# Shaping a nanobody against the tail terminator

Target, the tail terminator protein: MSSTLIVYPYTPLLARDHLRQHLPLFELGEGVTVSTKPLPGADEERPLPYVRVSSDGGTRTAGLAATDELRLNIWHTDEGLAAELANLVEAIILAGPWPSGIRSITPRARPASPIPDPDTGDPMVVLGVTAAPKPRNL

Starting nanobody (VHH): EVQLVESGGGLVQTGDSLRLSCAASGSISSNSIMAWFRQAPGKQRELVARVNSDGKAYYADFAKVRFTISRDTAKQTVYLQMSSLRPEDTAVYYCAVGERYFFYWGQGTQVTVSS

Structure prediction before any mutation:
Amino acid sequence: MSSTLIVYPYTPLLARDHLRQHLPLFELGEGVTVSTKPLPGADEERPLPYVRVSSDGGTRTAGLAATDELRLNIWHTDEGLAAELANLVEAIILAGPWPSGIRSITPRARPASPIPDPDTGDPMVVLGVTAAPKPRNL
Amino acid sequence: EVQLVESGGGLVQTGDSLRLSCAASGSISSNSIMAWFRQAPGKQRELVARVNSDGKAYYADFAKVRFTISRDTAKQTVYLQMSSLRPEDTAVYYCAVGERYFFYWGQGTQVTVSS
């Protein structure tokens, strides 16, 4: 009798790396900080523009492919720039080839109009994508 | 389709200089950005430098003093001149090109700097 142990990657880090490797290839991507960490608070200097990748959870259902719901927050100094950067970020993250550990990424929510961050006031766009993680055996 | 071919990597000693080249096959846009990235073993691929179509260059902090990026528009080629090389510069160096709707990566060239 044997059992197979499987491990899923932490897909926010993989998506962060994908963005870090591609944003510098575009003018709008100059100087963008990409992280899984929260934007520093209003009483600190903030490295704008800033993109955060985080998890909204996901599914691990027997007989179905696993999903990870990724949240992307995009902050900028100006509402127009936040919207434009959000469009570029969405285009990059939906474009393959994806990093090892992700089979695919599909859109979940279109970017809304920019809103001010309730804590800092910085213009912000929130968008969501669904990642299909690729497990590995132990 | 555009393919990128890096060359110029190799084994060198601390303090040496090395010039990397990357040529694009096929036509790239006049508005393209050409760039060099590097990836050391066990580390993430990181930007070294990029150059816009107008020749304006941007450098990572570690590269500002010792590395120079340039491009030859007629040859569709980007160069990375590396000086005063150190063991921590040991990595695979990747060429990349970004244009309006596409990005491209090269296969990488190994640079190894021995003590």

Residues are numbered sequentially along each chain, not by an antibody scheme. The site centres on a largely helical stretch of the target, where hydrophobic P24, L25 and F26 lie between polar Q21 and H22 and acidic E27 and E30. The starting nanobody meets it with I33 from CDR1, R50 and Y58 from CDR2, A96 and F103 from CDR3, and framework residues including F37 and W105.

All structures and outcomes here are computed predictions, and none comes from a laboratory measurement. Each step makes one nanobody mutation in the working design, the best so far, and is compared with that design.

## CDR1 and CDR3 around the hydrophobic patch

Problem: What does I33T do in CDR1?

Solution: The variant is a poorer predicted binder, so I33 stays. Isoleucine rests against target L25, F26 and E27, whereas the threonine variant cannot be placed reliably. A smaller, more polar side chain probably covers this greasy surface less well.

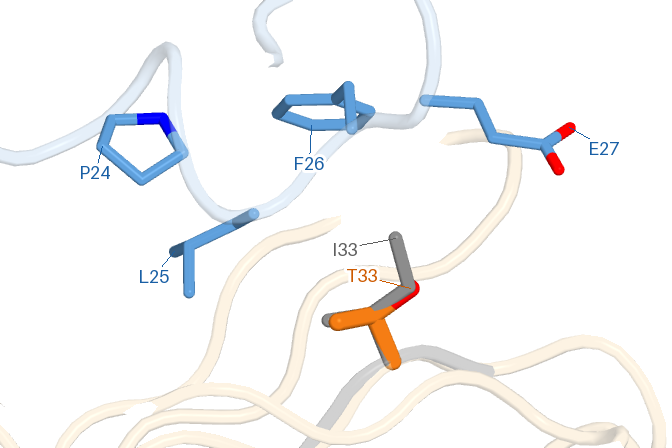
I33T is overlaid on the working design's pose, with the old side chain gray, the new one orange and target P24, L25, F26 and E27 blue. The close-ups each come from a single predicted structure, whose polar contacts are dashed; the text counts only contacts that most of the models share.

Problem: How does E99V in CDR3 fare?

Solution: It ranks higher and joins the working design. The glutamate only grazes target F26, and valine makes no lasting contact, so contacts do not explain the gain. Removing a negative charge near an acidic target may contribute.

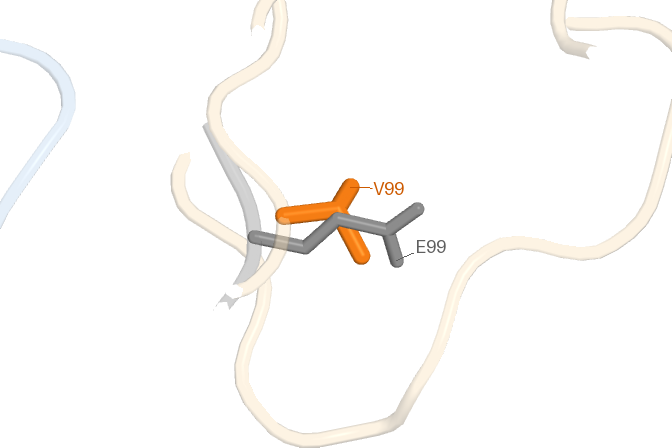
E99V is shown with no target residue near enough to draw.

Problem: What follows from A96W at the base of CDR3?

Solution: It is predicted to destabilize the complex greatly and is dropped. Alanine sits against target L25, and with tryptophan no dependable binding arrangement emerges. The likely cause is too little room for a large double ring.

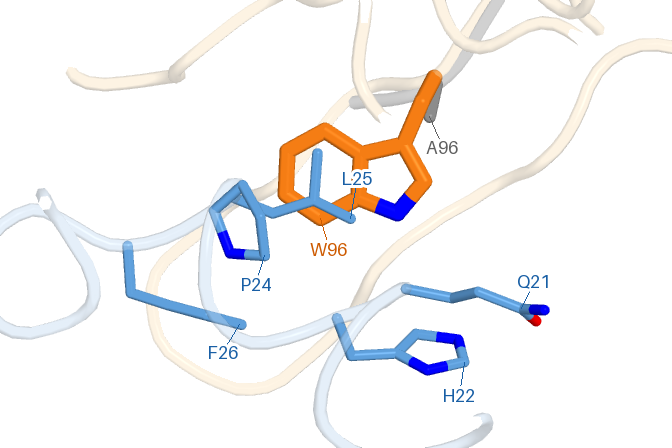
A96W is overlaid on the working design's pose beside target Q21, H22, P24, L25 and F26.

Problem: What does I33T do now that the nanobody carries V99?

Solution: It ranks far lower, and I33 remains. Isoleucine's contacts with target L25, F26 and E27 again give way to an uncertain placement. The preference for isoleucine over threonine thus holds in both backgrounds.

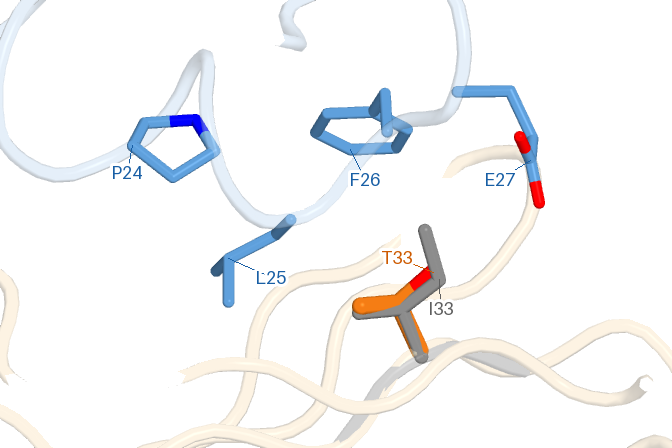
I33T is overlaid on the working design's pose near target P24, L25, F26 and E27.

Problem: How does F103I in CDR3 affect the design?

Solution: The result is a better predicted binder and becomes the working design. Phenylalanine touches target H22, L25 and A95, while isoleucine touches H22, L25 and F26.

The nanobody also shifts. Its Q44 leaves target D17 to lie against target P99 and hydrogen-bond to the backbone of target S100, and its Y101 reaches target N87. Meanwhile, nanobody I33 loses target E27, and nanobody F37 loses target P24. The compact, branched side chain may let the whole interface settle differently, so the benefit need not be local.

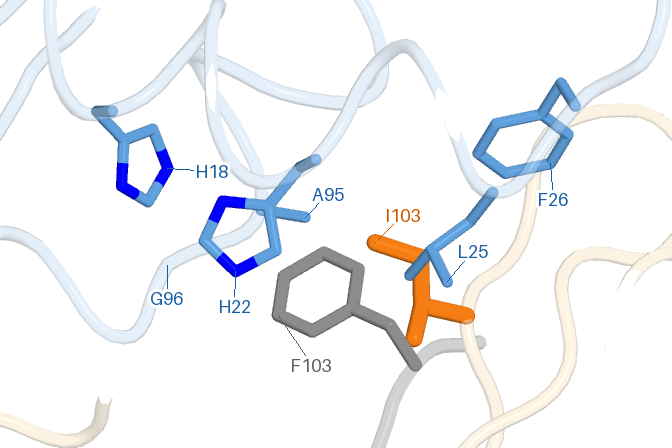
F103I appears with target H18, H22, L25, F26, A95 and G96.

Problem: What is the effect of G98N in CDR3?

Solution: It is predicted to be strongly deleterious, so glycine stays. G98 just brushes target L25 and F26, and the asparagine variant has no convincing placement. A side chain may crowd the patch, or the loop may need a backbone shape that glycine adopts more easily.

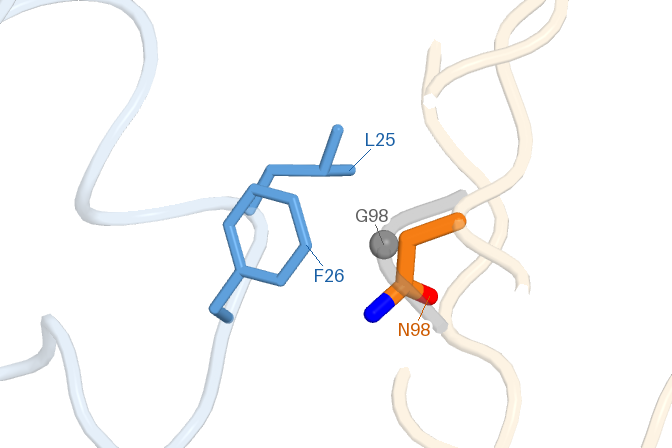
G98N is shown beside target L25 and F26.

Problem: How does I33L, an exchange of isomers in CDR1, turn out?

Solution: It ranks far lower and is set aside. Isoleucine contacts target L25 and F26, whereas leucine contacts P24 and L25. Moving the branch point apparently costs the fit against F26, which suggests that shape matters here as well as hydrophobicity.

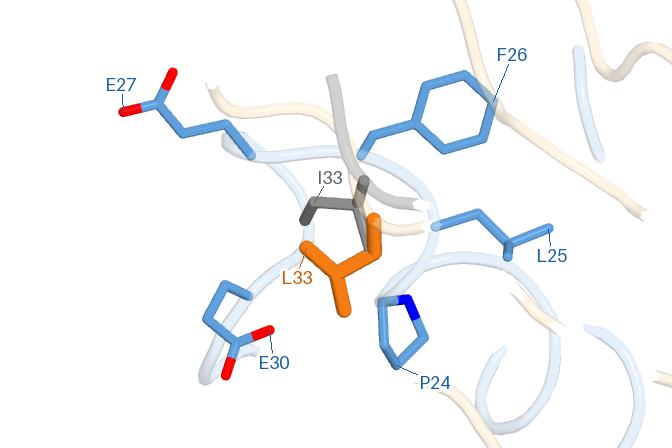
I33L appears with target P24, L25, F26, E27 and E30.

Problem: What happens with I103T in CDR3?

Solution: This mutation is expected to hurt badly, and I103 is kept. Isoleucine nestles against target H22, L25 and F26, while threonine leaves the docking uncertain. As at nanobody position 33, a hydroxyl and less carbon surface seem ill suited to the patch.

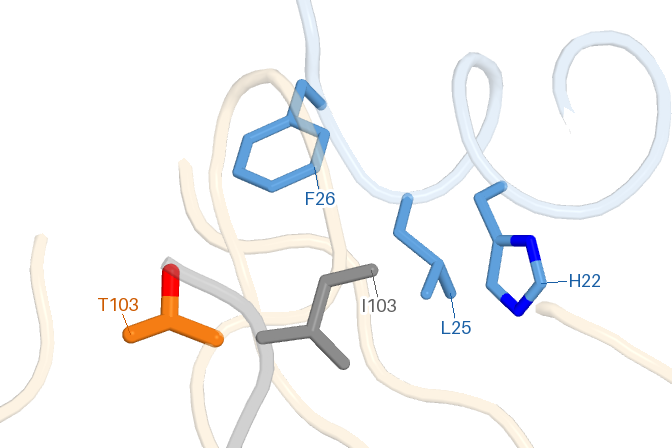
I103T is overlaid on the working design's pose beside target H22, L25 and F26.

Problem: What does an aromatic ring do in CDR1, through I33Y?

Solution: It gives a much poorer predicted binder, which is discarded. No reliable arrangement replaces isoleucine's fit against target L25 and F26. With threonine and leucine also disfavored, this position appears to select for isoleucine's particular size and shape.

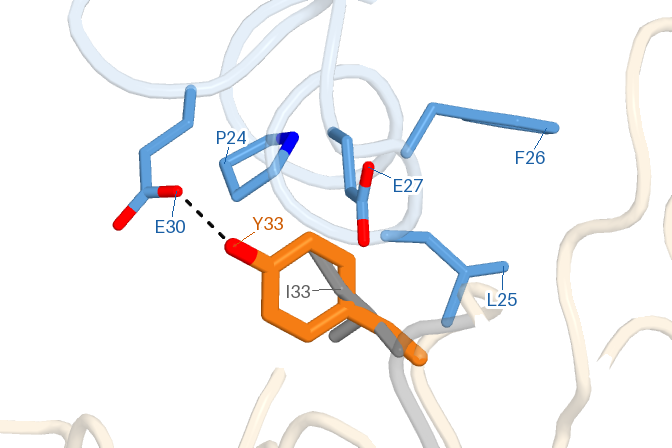
I33Y is shown with target P24, L25, F26, E27 and E30.

## CDR2 and the acidic edge

Problem: How does N52S in CDR2 compare?

Solution: It is predicted to be neutral, and the working design keeps N52. Asparagine hydrogen-bonds to target E30, while the shorter serine has no consistent partner. That bond seems to add little, perhaps because water can satisfy the same groups.

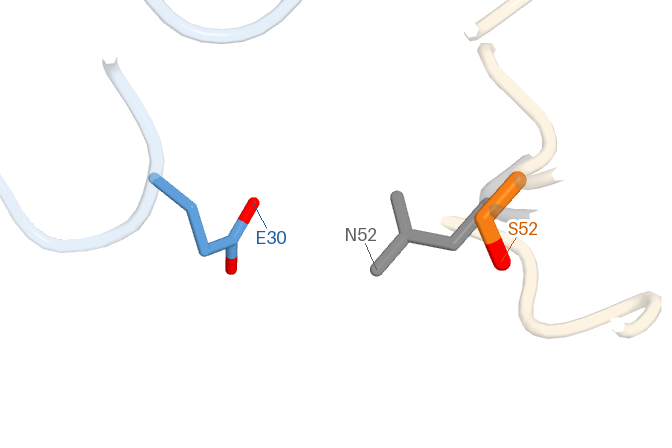
N52S appears next to target E30.

## Along the CDR3 loop

Problem: What comes of F102T in CDR3?

Solution: It is expected to help and is carried forward. Both side chains only skim target F26, but elsewhere the backbone of nanobody L47 gains a hydrogen bond to target Q21. The benefit may be indirect, with the loss of a little-used ring letting the nanobody sit more snugly.

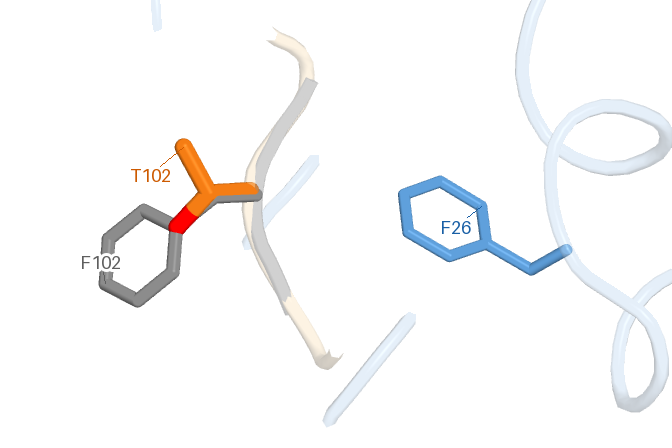
F102T is shown near target F26.

Problem: How does the design respond to Y101D in CDR3?

Solution: It ranks far lower, so tyrosine stays. Y101 hydrogen-bonds to target E84 and lies against target N87 and L88, whereas the aspartate variant cannot be docked with confidence. Aspartate lacks the ring's reach and surface, and its charge is probably repelled by E84.

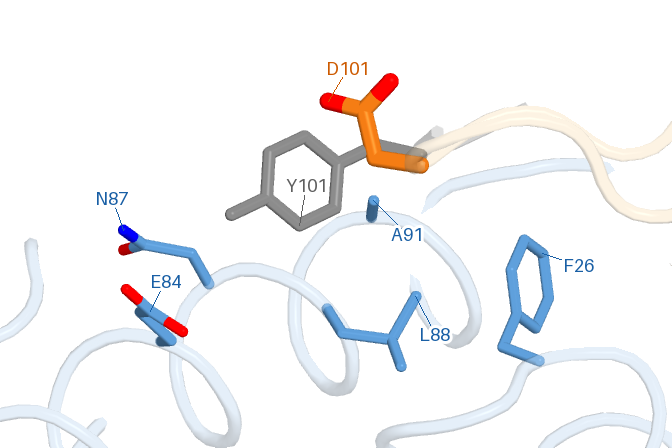
Y101D appears with target F26, E84, N87, L88 and A91.

Problem: What does I103L change in CDR3?

Solution: It is predicted to destabilize the complex and is not kept. Leucine touches the same target residues as isoleucine: H22, L25 and F26. Elsewhere, nanobody R50 gains contact with target L25, but nanobody F37 loses target H22, and the bond from nanobody L47 to target Q21 disappears. The altered branching seems to disturb the neighboring fit.

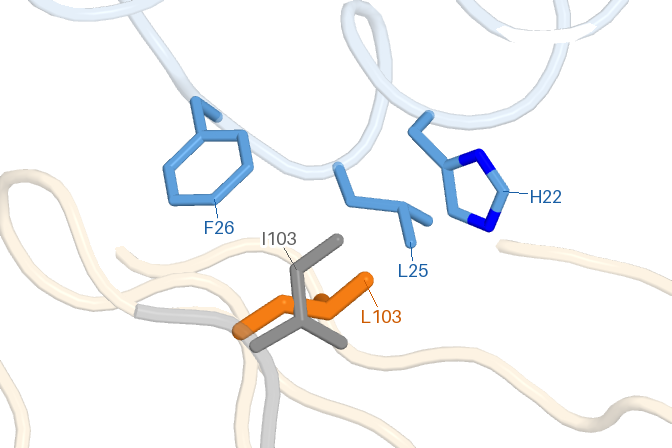
I103L is shown against target H22, L25 and F26.

Problem: What happens when R100G removes a CDR3 side chain?

Solution: The variant ranks about level, and the nanobody keeps R100. Arginine and glycine alike make only glancing contact with target F26 and L88, so the long, charged side chain appears to contribute little.

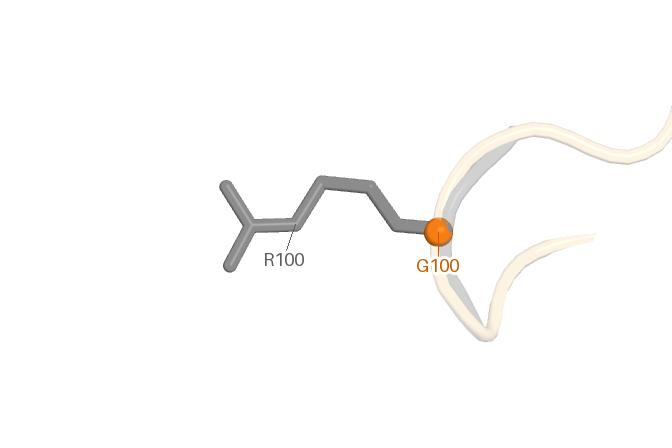
R100G is shown with no target residue within drawing range.

Problem: How does R100S fare at the same position?

Solution: It too is predicted to be neutral and is not adopted. Serine grazes target F26 and L88 just as arginine does, supporting the idea that this position is tolerant.

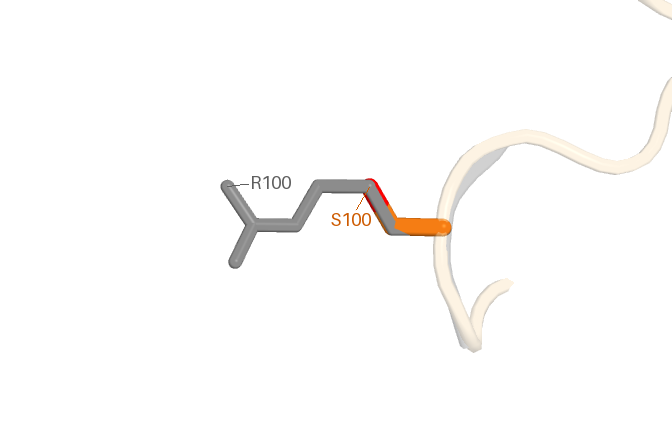
R100S appears with no target residue close enough to include.

## CDR1 and the acidic edge

Problem: What is the effect of N31A in CDR1?

Solution: Predicted binding is essentially unchanged, and N31 stays. Asparagine touches and hydrogen-bonds to target E27, which alanine hardly reaches. Like the bond from nanobody N52, this polar contact seems dispensable.

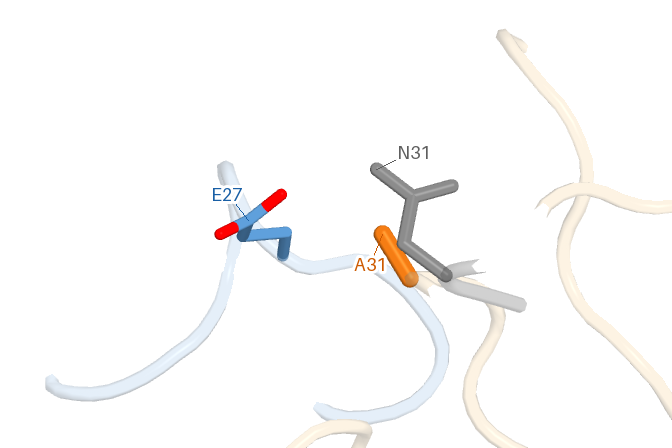
N31A is shown beside target E27.

## The whole interface

The best design overall carries E99V, F102T and F103I: EVQLVESGGGLVQTGDSLRLSCAASGSISSNSIMAWFRQAPGKQRELVARVNSDGKAYYADFAKVRFTISRDTAKQTVYLQMSSLRPEDTAVYYCAVGVRYTIYWGQGTQVTVSS

It ranks far higher than the starting nanobody, although its interface is predicted with only moderate confidence.

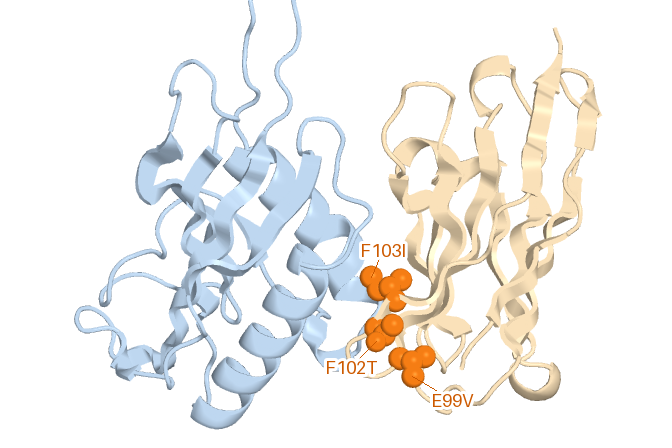
The final complex shows the target in pale blue and the nanobody in pale orange, with the E99V, F102T and F103I side chains as orange spheres.

## What the target wants from a binder

The predictions favor a closely fitted hydrophobic cover for target L25 and F26, supplied by isoleucines at nanobody positions 33 and 103. Even leucine ranks lower at both. They also favor tyrosine over aspartate at nanobody position 101, where it meets target E84, N87 and L88. In the modelled framework, F37 and W105 lie against target H22, while Q44 and L47 add hydrogen bonds, though no step tests these residues.

Around this core, the predictions favor keeping nanobody A96 and G98 small, with valine over glutamate at 99 and threonine over phenylalanine at 102. Nanobody positions 31, 52 and 100 each tolerate the smaller residues tried. For predicted binding, the changes to avoid are added bulk at 33, 96 or 98, threonine or altered branching at 33 or 103, and a short acidic side chain at 101.